The target is a methyltransferase type 11 domain-containing protein from Streptomyces.

Target sequence: MSDDWTRDPAAAEPAEGPAWSGSDGAQAFAAVEAATDWLLGYPFVFRALSRRGIGAGSVLVDYGCGPGKVADRAARLLGARVIGVDTSPEMLALARAPGTAVAEFHLVEGGRTGGLADGCADAAMCSHVLASLPDEEAVLSVFTEVRRLLRPGGPFVLLSTDPDCGGTEYASLRIGGPGTVHAPGQGLTVRLRRTDGTWQEVRNHAWPVGRIPGLLERAGFRDVVQERPTVEQALDTADPELVRSRPWTGERERPPLVVTTALAA

Starting nanobody, numbered sequentially along the chain: EVQLQASGGGLVQAGGSLRLSCAASRSIASVFAVGWYRQAPGKQRELVASIYSTGRLNYPDSVKGRFAISRDNAENTVYLQMNSLKPEDTAVYYCNTQNFSGKDFWGQGTQVTVSS

A model of the two together, with the target as the first chain:
């Protein structure tokens, strides 16, 4: 089944491998606005972590930290010692910017973060990594490595986009086309709004929301809970200036982000 | 956007007690932190007591054992019980909440004056 990326003639060349690869990919990702994520995503990830006791004195791994913006914000807000990990050396180069509150950055090679011991982390978060993973083996490899890093009982908070929200006009995100139900791992064209107002096309992989709990359980997690943050909830949880900045019509109609929390068994 | 109204300040003799209240216009059950700060003339605003969403309480040594923060989520109210007051506790006291975007919301201050 063809996704609808061919219907956007203004799109830049789609990413054909791991999303955001190489120096050009890392620079393109750094230019993404991510307004919907700061409205309905990251503050709710921080809330899920904090409600489970993660704060000052905790070690928090950000798996797939990219350029480190979210990890830095988590360190500053929660007071946790944050360790960012990513498969992209180019992303980590951006993340090591002077003045970062993130304590450490590590490269993931062959599915492992060799500089980090089993059980070193009290908690982990992982935002939008699922979308770059082509099959169940890749997803389980990530979840199993996160599980390895966590102490027993440590929370893992996963932020993902619902691939079945296609066709809705979001402020900073467009997902494929309307009315599609996706097979796990199925190719999916996504467009992300850049800070200059232009759009970056990305080839992602669909991971249906209902499949995530089973994959987590297979990787050694338990007590899986999912929530879908709404704009109404964002009035109290996100930045009020951001909430007031736009009508958020699509986000109100069909909230696109899901926060999945599980505990290391 | 939450509005915070602090009350309960006043004049008290050293060794006395006061209880400050802060009414919130929106739920405080889901915020990252609630707290009380104070500012004496010519000094920086300093933390006096906080409750984090983890349930942890935090007090600086200057008030530990004398002050107690509490909250009533059903009434959206934060309290500061201040006992064994000293002249050094004289300040304007502010209530505060912080949400999960890192934004702080402040009440109007209430004056506490401790006479020797």
């Amino acid at each position: 089944m063809s996704d609808d990326w061919t219907r956007d003639p203004a799109a830049a060349e789609p990413a054909e491998g791991p999303a955001w690869s190489g120096s050009d990919g890392a620079q393109a990702f750094a230019a993404v606005e991510a307004a919907t994520d700061w409205l309905l995503g990251y503050p709710f990830v921080f809330r899920a972590l904090s409600r489970r006791g993660i704060g000052a004195g905790s070690v928090l791994v950000d798996y797939g930290c990219g350029p480190g913006k979210v990890a830095d914000r988590a360190a500053r807000l929660l007071g946790a010692r944050v360790i960012g990990v990513d498969t992209s050396p180019e992303m980590l180069a951006l993340a090591r910017a002077p003045g970062t509150a993130v304590a450490e950055f590590h490269l993931v090679e062959g599915g492992r973060t060799g500089g980090l011991a089993d059980g070193c982390a009290d908690a982990a978060m992982c935002s939008h990594v699922l979308a770059s993973l082509p099959d169940e083996e890749a997803v389980l490899s990530v979840f199993t490595e996160v599980r390895r890093l966590l102490r027993p009982g440590g929370p893992f908070v996963l932020l993902s986009t619902d691939p079945d929200c296609g066709g809705t006009e979001y402020a900073s995100l467009r997902i494929g086309g309307p009315g599609t139900v996706h097979a796990p791992g199925q190719g999916l064209t996504v467009r992300l709004r850049r800070t200059d107002g232009t759009w970056q096309e990305v080839r992602n992989h669909a991971w249906p929301v209902g499949r995530i709990p089973g994959l987590l359980e297979r990787a050694g997690f338990r007590d899986v809970v999912q929530e879908r943050p709404t704009v109404e909830q964002a009035l109290d949880t996100a930045d009020p200036e951001l909430v007031r900045s736009r009508p958020w019509t699509g986000e109100r109609e069909r909230p696109p982000l899901v926060v999945t929390t599980a505990l290391a068994a | 956007e939450v509005q915070l109204q602090a009350s309960g300040g006043g004049l008290v003799q050293a060794g006395g007690s006061l209880r400050l209240s802060c009414a919130a216009s929106r739920s405080i059950a889901s915020v990252f932190a609630v707290g009380w700060y104070r500012q004496a003339p010519g000094k920086q605003r300093e933390l006096v007591a906080s409750i984090y969403s983890t349930g942890r309480l935090n007090y600086p040594d200057s008030v530990k054992g004398r002050f107690a923060i509490s909250r009533d989520n059903a009434e959206n109210t934060v309290y500061l019980q201040m006992n064994s007051l000293k002249p050094e506790d004289t300040a304007v006291y502010y209530c505060n909440t912080q949400n999960f975007s890192g934004k702080d919301f402040w009440g109007q201050g209430t004056q506490v004056t401790v006479s020797s």

Every structure and effect described here is a prediction, and none rests on a binding measurement.

The first candidate puts phenylalanine in place of Asn99, asparagine in place of Lys103 and tryptophan in place of Phe105, all in the nanobody's CDR3. Together they leave predicted binding about unchanged. Phe99 trades a hydrogen bond to the backbone of target Ala238 for broader packing, Asn103 hydrogen-bonds to target Asp239, and Trp105 extends from target Pro240 to Glu241. Losses elsewhere, including the salt bridge from binder Arg26 to target Asp236, may offset these gains. The starting design remains the template, the best design so far and the basis for further edits.

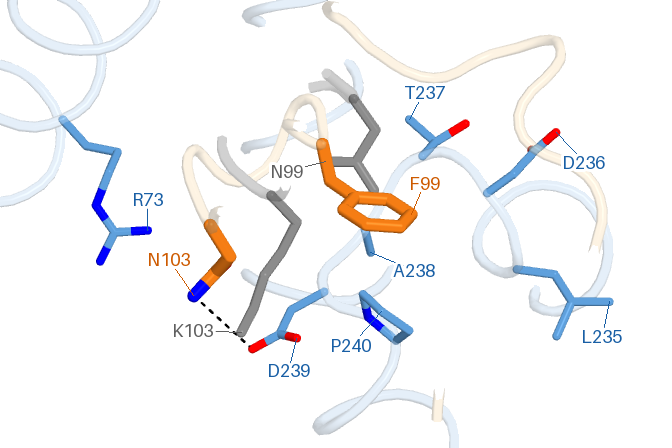
Phe99 and Asn103 near target Asp236 to Pro240, with old side chains in gray, new ones in orange and target residues in blue. Each close-up shows one of several predicted models, with close polar atoms joined by dashes; the text counts only contacts that most of the models share.

Next come isoleucine in place of Arg56 in CDR2, glutamine in place of Phe100 and arginine in place of Gly102. This is a far poorer predicted binder, with no reliable placement on the target. Arg56 and Gly102 only graze the surface, whereas Phe100 nestles against target Pro43, Phe46, Arg47, Ser50 and Thr237. Losing that ring is the likeliest cause, though the edits are not separated.

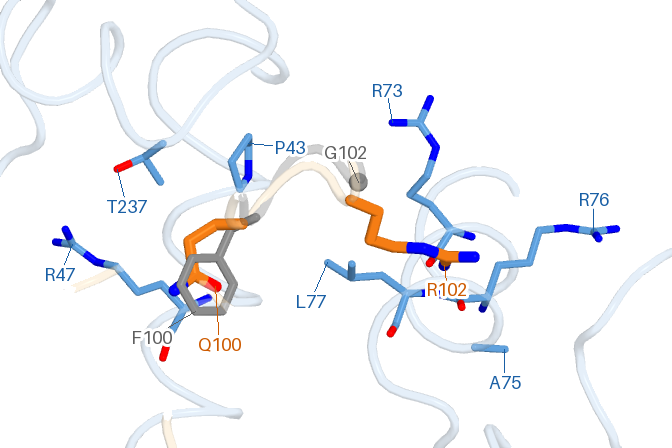
Gln100 and Arg102, superimposed on the template's pose, near target Pro43, Arg47 and Leu77.

Proline in place of Arg26 in CDR1, phenylalanine in place of Asn99 and asparagine in place of Phe100 are predicted to weaken binding greatly. No dependable pose emerges. Phe99 was tolerated earlier, so suspicion falls on removing the Phe100 ring and the charge that pairs with target Asp236.

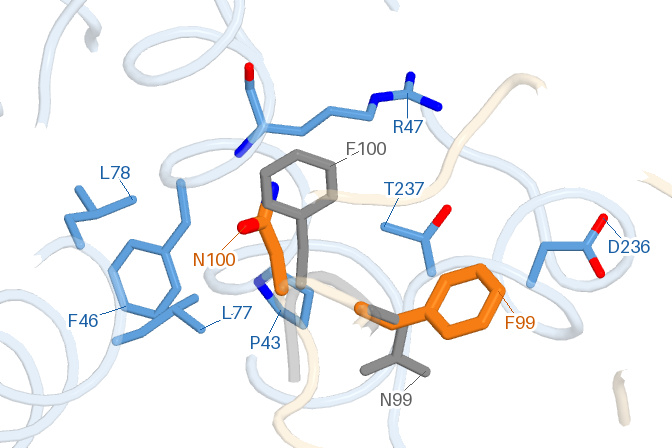
Asn100 and Phe99, overlaid on the template's pose, near target Phe46, Arg47 and Thr237.

With asparagine in place of Arg26, tryptophan in place of Phe100 and leucine in place of Ser101, the predicted effect is strongly negative. The pose is again uncertain. Tryptophan may be too large for the phenylalanine's site, but the Arg26 salt bridge also goes, and leucine alters a position that hydrogen-bonds to the backbone of target Thr237 and Asp239.

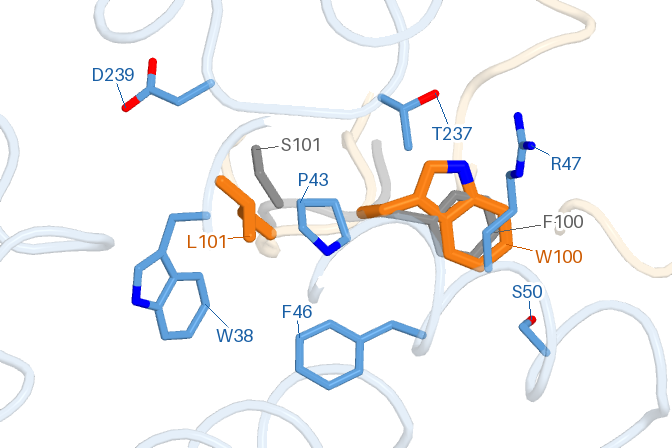
Trp100 and Leu101 with target Trp38, Pro43, Phe46 and Asp239.

Tyrosine in place of Phe32, in CDR1, makes a poorer predicted binder. The ring still lies against target Leu77 and Leu78, and now also touches Ser50 and hydrogen-bonds to the Leu77 backbone. Binder Ser30 loses its hydrogen bond to target Arg51, but the contacts do not clearly explain the decline.

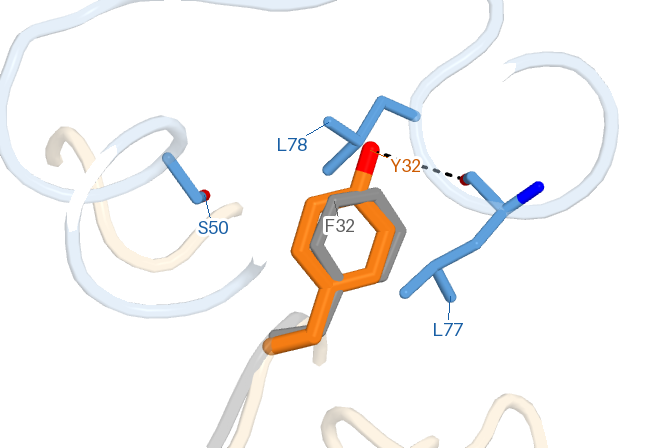
Tyr32 beside target Ser50, Leu77 and Leu78.

Lysine in place of Phe105 is predicted to be harmful. The phenylalanine rests on target Pro240, while lysine finds no lasting partner, and hydrogen bonds from binder Ser30 to target Arg51 and Ser101 to target Thr237 disappear. Since tryptophan kept the contact, the proline seems to suit an aromatic face.

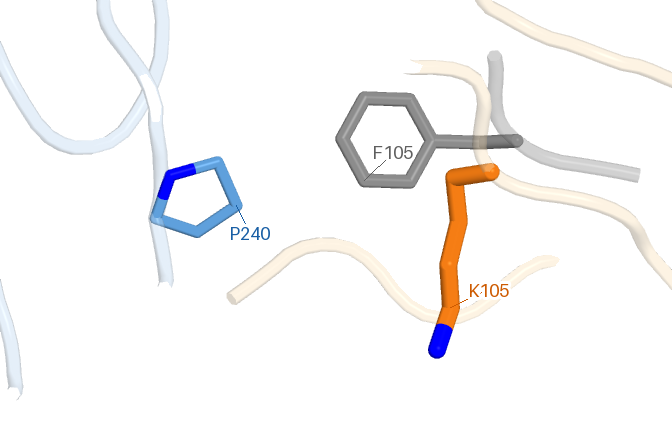
Lys105 and target Pro240.

Another candidate combines glutamine in place of Arg26, lysine in place of Ser53 in CDR2 and alanine in place of Ser101. It is a much poorer predicted binder, and cannot be placed with confidence. The edits remove the charge facing target Asp236, the serine that bonds to target Ser50, and the hydroxyl beside target Asp239. Their individual costs are unknown.

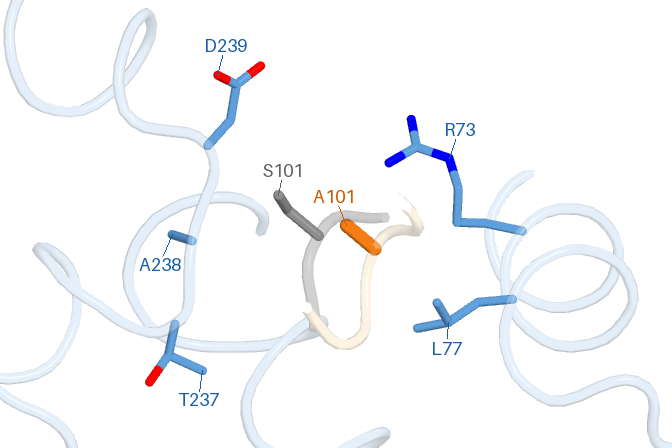
Ala101, set onto the template's pose, near target Thr237, Ala238 and Asp239.

Histidine in place of Phe100, on its own, is predicted to be very harmful. Even this change of ring leaves no credible pose. Histidine is smaller and more polar, and presumably cannot match phenylalanine's nonpolar packing against target Pro43 and Phe46. This strengthens the suspicion that position 100 contributed to the earlier collapses.

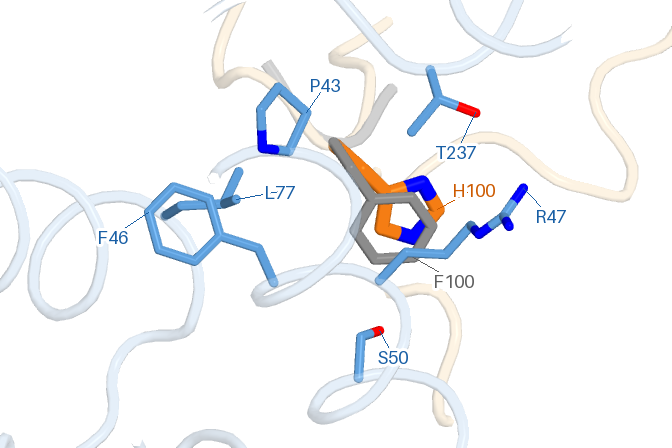
His100 among target Pro43, Phe46, Arg47, Ser50 and Thr237.

Asparagine in place of Ser30 and arginine in place of Val31, both in CDR1, with aspartate in place of Asn58 in CDR2, are predicted to strengthen binding. Asn30 preserves the hydrogen bond to target Arg51, and position 58 has no stable contact before or after. Arg31 forms a salt bridge with target Asp236 where valine had no regular partner, a plausible but unproven source of the gain. All three edits enter the template.

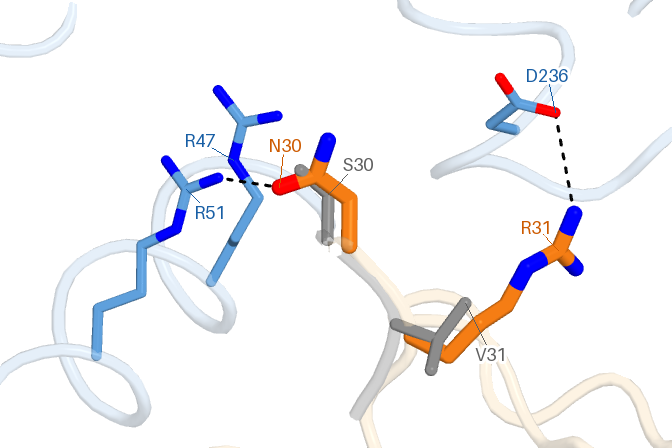
Asn30 and Arg31 with target Arg47, Arg51 and Asp236.

For tyrosine in place of Arg31, threonine in place of Ser101 and proline in place of Lys103, the predicted effect is sharply negative. No convincing pose remains. Tyrosine cannot keep the new salt bridge, while a branched threonine and a rigid proline could distort CDR3 where it follows target Thr237 to Pro240. The template stands.

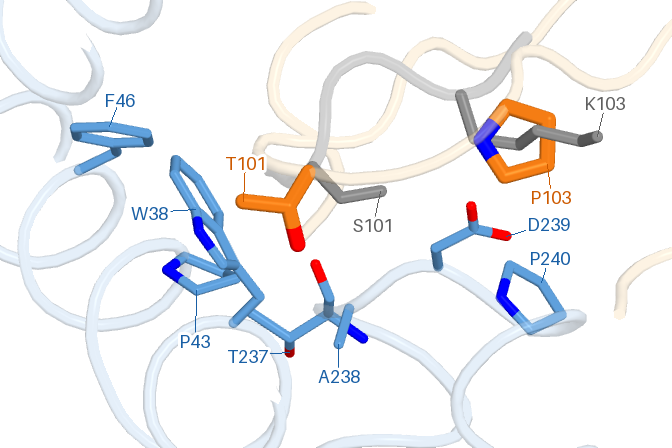
Thr101 and Pro103, mapped onto the template's pose, near target Thr237 to Pro240.

Aspartate in place of Ser101 gives a better predicted binder. The residue still lies against target Ala238 and Asp239, but exchanges its hydrogen bonds to the Thr237 and Asp239 backbone for one from its own backbone to target Arg73. Binder Arg26 also gains contact with target Leu235, and Phe100 with target Leu77. Because the new carboxylate sits near the like charge of Asp239, the benefit may come from a reseated interface more than from local electrostatics. Asp101 is carried forward.

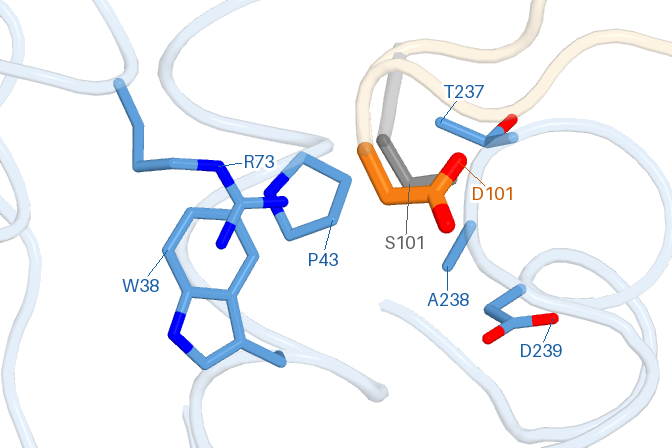
Asp101 near target Arg73, Thr237, Ala238 and Asp239.

Histidine in place of Phe32, glycine in place of Thr54 in CDR2 and asparagine in place of Asp104 are together predicted to be helpful. His32 stays against target Leu77 and hydrogen-bonds to its backbone, but gives up Leu78. Gly54 largely loses threonine's contact with target Ser50 and Gly53, and position 104 has no steady partner either way. Tyr32 made a bond to the same backbone without benefit, so that bond alone is an unconvincing explanation. Removing an acid from a loop that faces acidic residues might contribute. This candidate becomes the template.

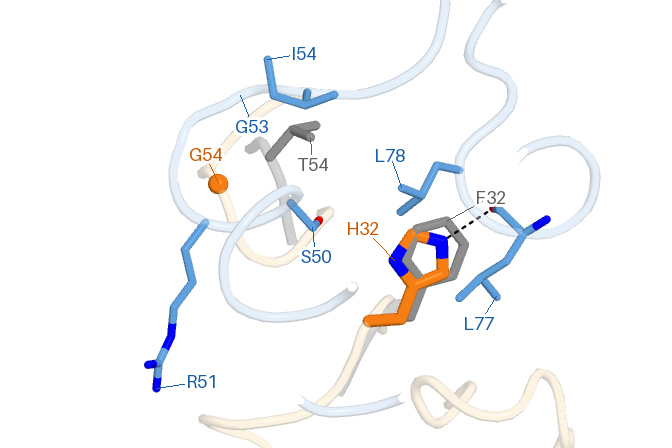
His32 and Gly54 with target Ser50, Arg51, Leu77 and Leu78.

Lysine in place of Arg26 is predicted to weaken binding. In the template, the arginine pairs with target Glu232 and Asp236 and lies against Leu235, but lysine holds none of these. Despite some new contacts elsewhere, the salt bridges of binder Arg31 and Lys103 also go. Positive charge is apparently insufficient, and arginine's longer reach and broad guanidinium group probably matter.

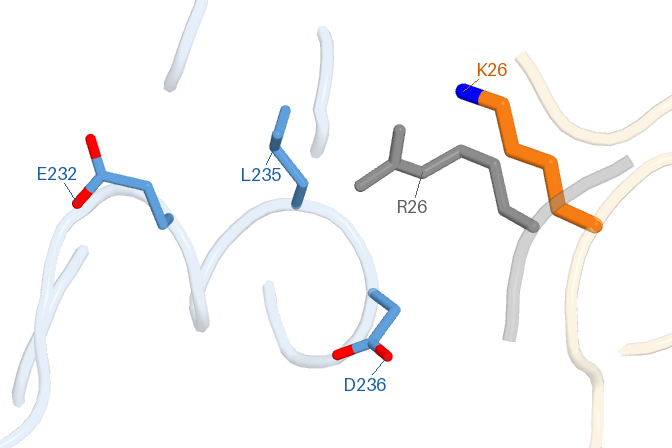
Lys26 with target Glu232, Leu235 and Asp236.

A candidate with proline in place of Asn30, glycine in place of Asn99 and asparagine in place of Asp101 is a far poorer predicted binder. Its pose is unresolved. Proline has neither the polar side chain nor the backbone NH available to Asn30, which bonds to target Arg51 and Thr237. Glycine strips away a side chain lying against that threonine, and Asn101 drops the charge of a favorable edit. Any of these could contribute.

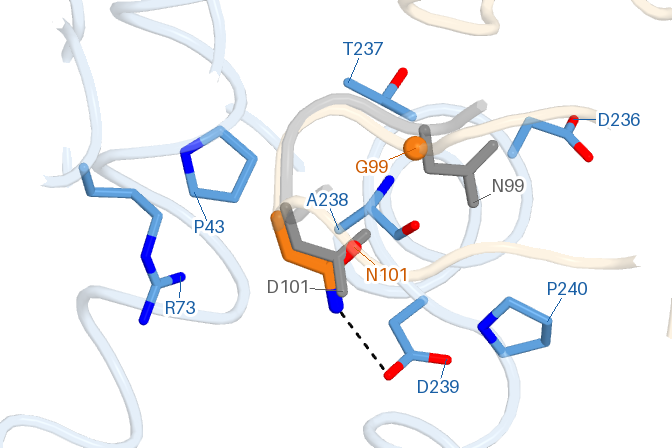
Asn101 and Gly99 near target Arg73 and Asp236 to Pro240.

With leucine in place of Asp101, the predicted effect is negative. Leucine adds packing against target Trp38, Pro43 and Phe46 and removes the like-charge pairing, but loses the bond to target Arg73. Binder Arg26 also lets go of target Glu232, Asn99 of Thr237, and Phe100 of Leu77. The extra nonpolar contact seems to cost the surrounding fit, and the edit is not kept.

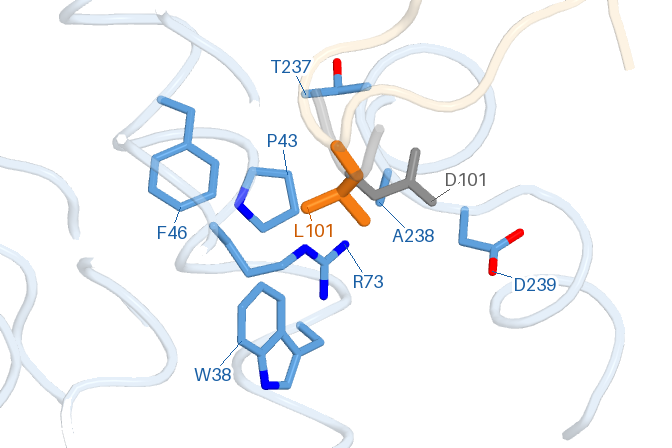
Leu101 with target Trp38, Pro43, Phe46, Arg73 and Asp239.

The best design overall is therefore the template carrying Asn30, Arg31, His32, Gly54, Asp58, Asp101 and Asn104. It is a far better predicted binder than the starting nanobody, with a confidently modelled interface.

Its sequence: EVQLQASGGGLVQAGGSLRLSCAASRSIANRHAVGWYRQAPGKQRELVASIYSGGRLDYPDSVKGRFAISRDNAENTVYLQMNSLKPEDTAVYYCNTQNFDGKNFWGQGTQVTVSS

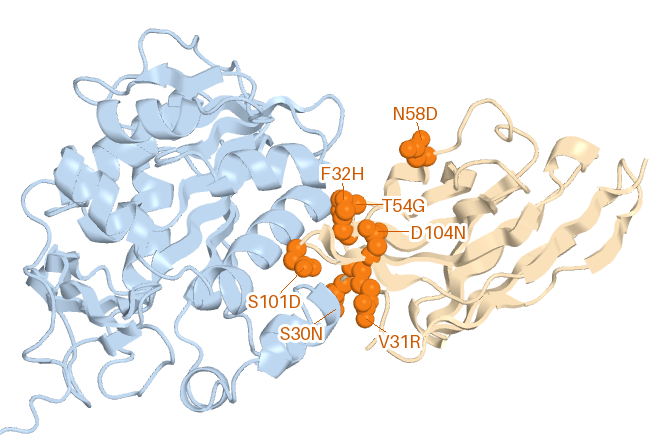
The whole final complex, with the target in pale blue, the nanobody in pale orange and side chains that differ from the start as orange spheres.

Against this target, the predictions favor phenylalanine at binder position 100, seated against target Pro43, Phe46 and Arg47; every candidate that replaces it fares far worse. They favor arginine at 26 and, with less direct evidence, at 31, facing the acidic patch of target Glu232 and Asp236. Position 105 suits an aromatic ring over target Pro240, and aspartate does better at 101 than serine or leucine. The best design also keeps a polar supporting network, with Asn30 to target Arg51, His32 to Leu77, Ser53 to Ser50, Asn99 to Ala238, Lys103 to Asp239 and framework Glu1 to Arg244. The predictions argue against lysine at 26 or 105, tyrosine at 32 and, more tentatively, prolines in the contacting loops. They also give little reason to add a local contact when neighboring ones are lost in exchange.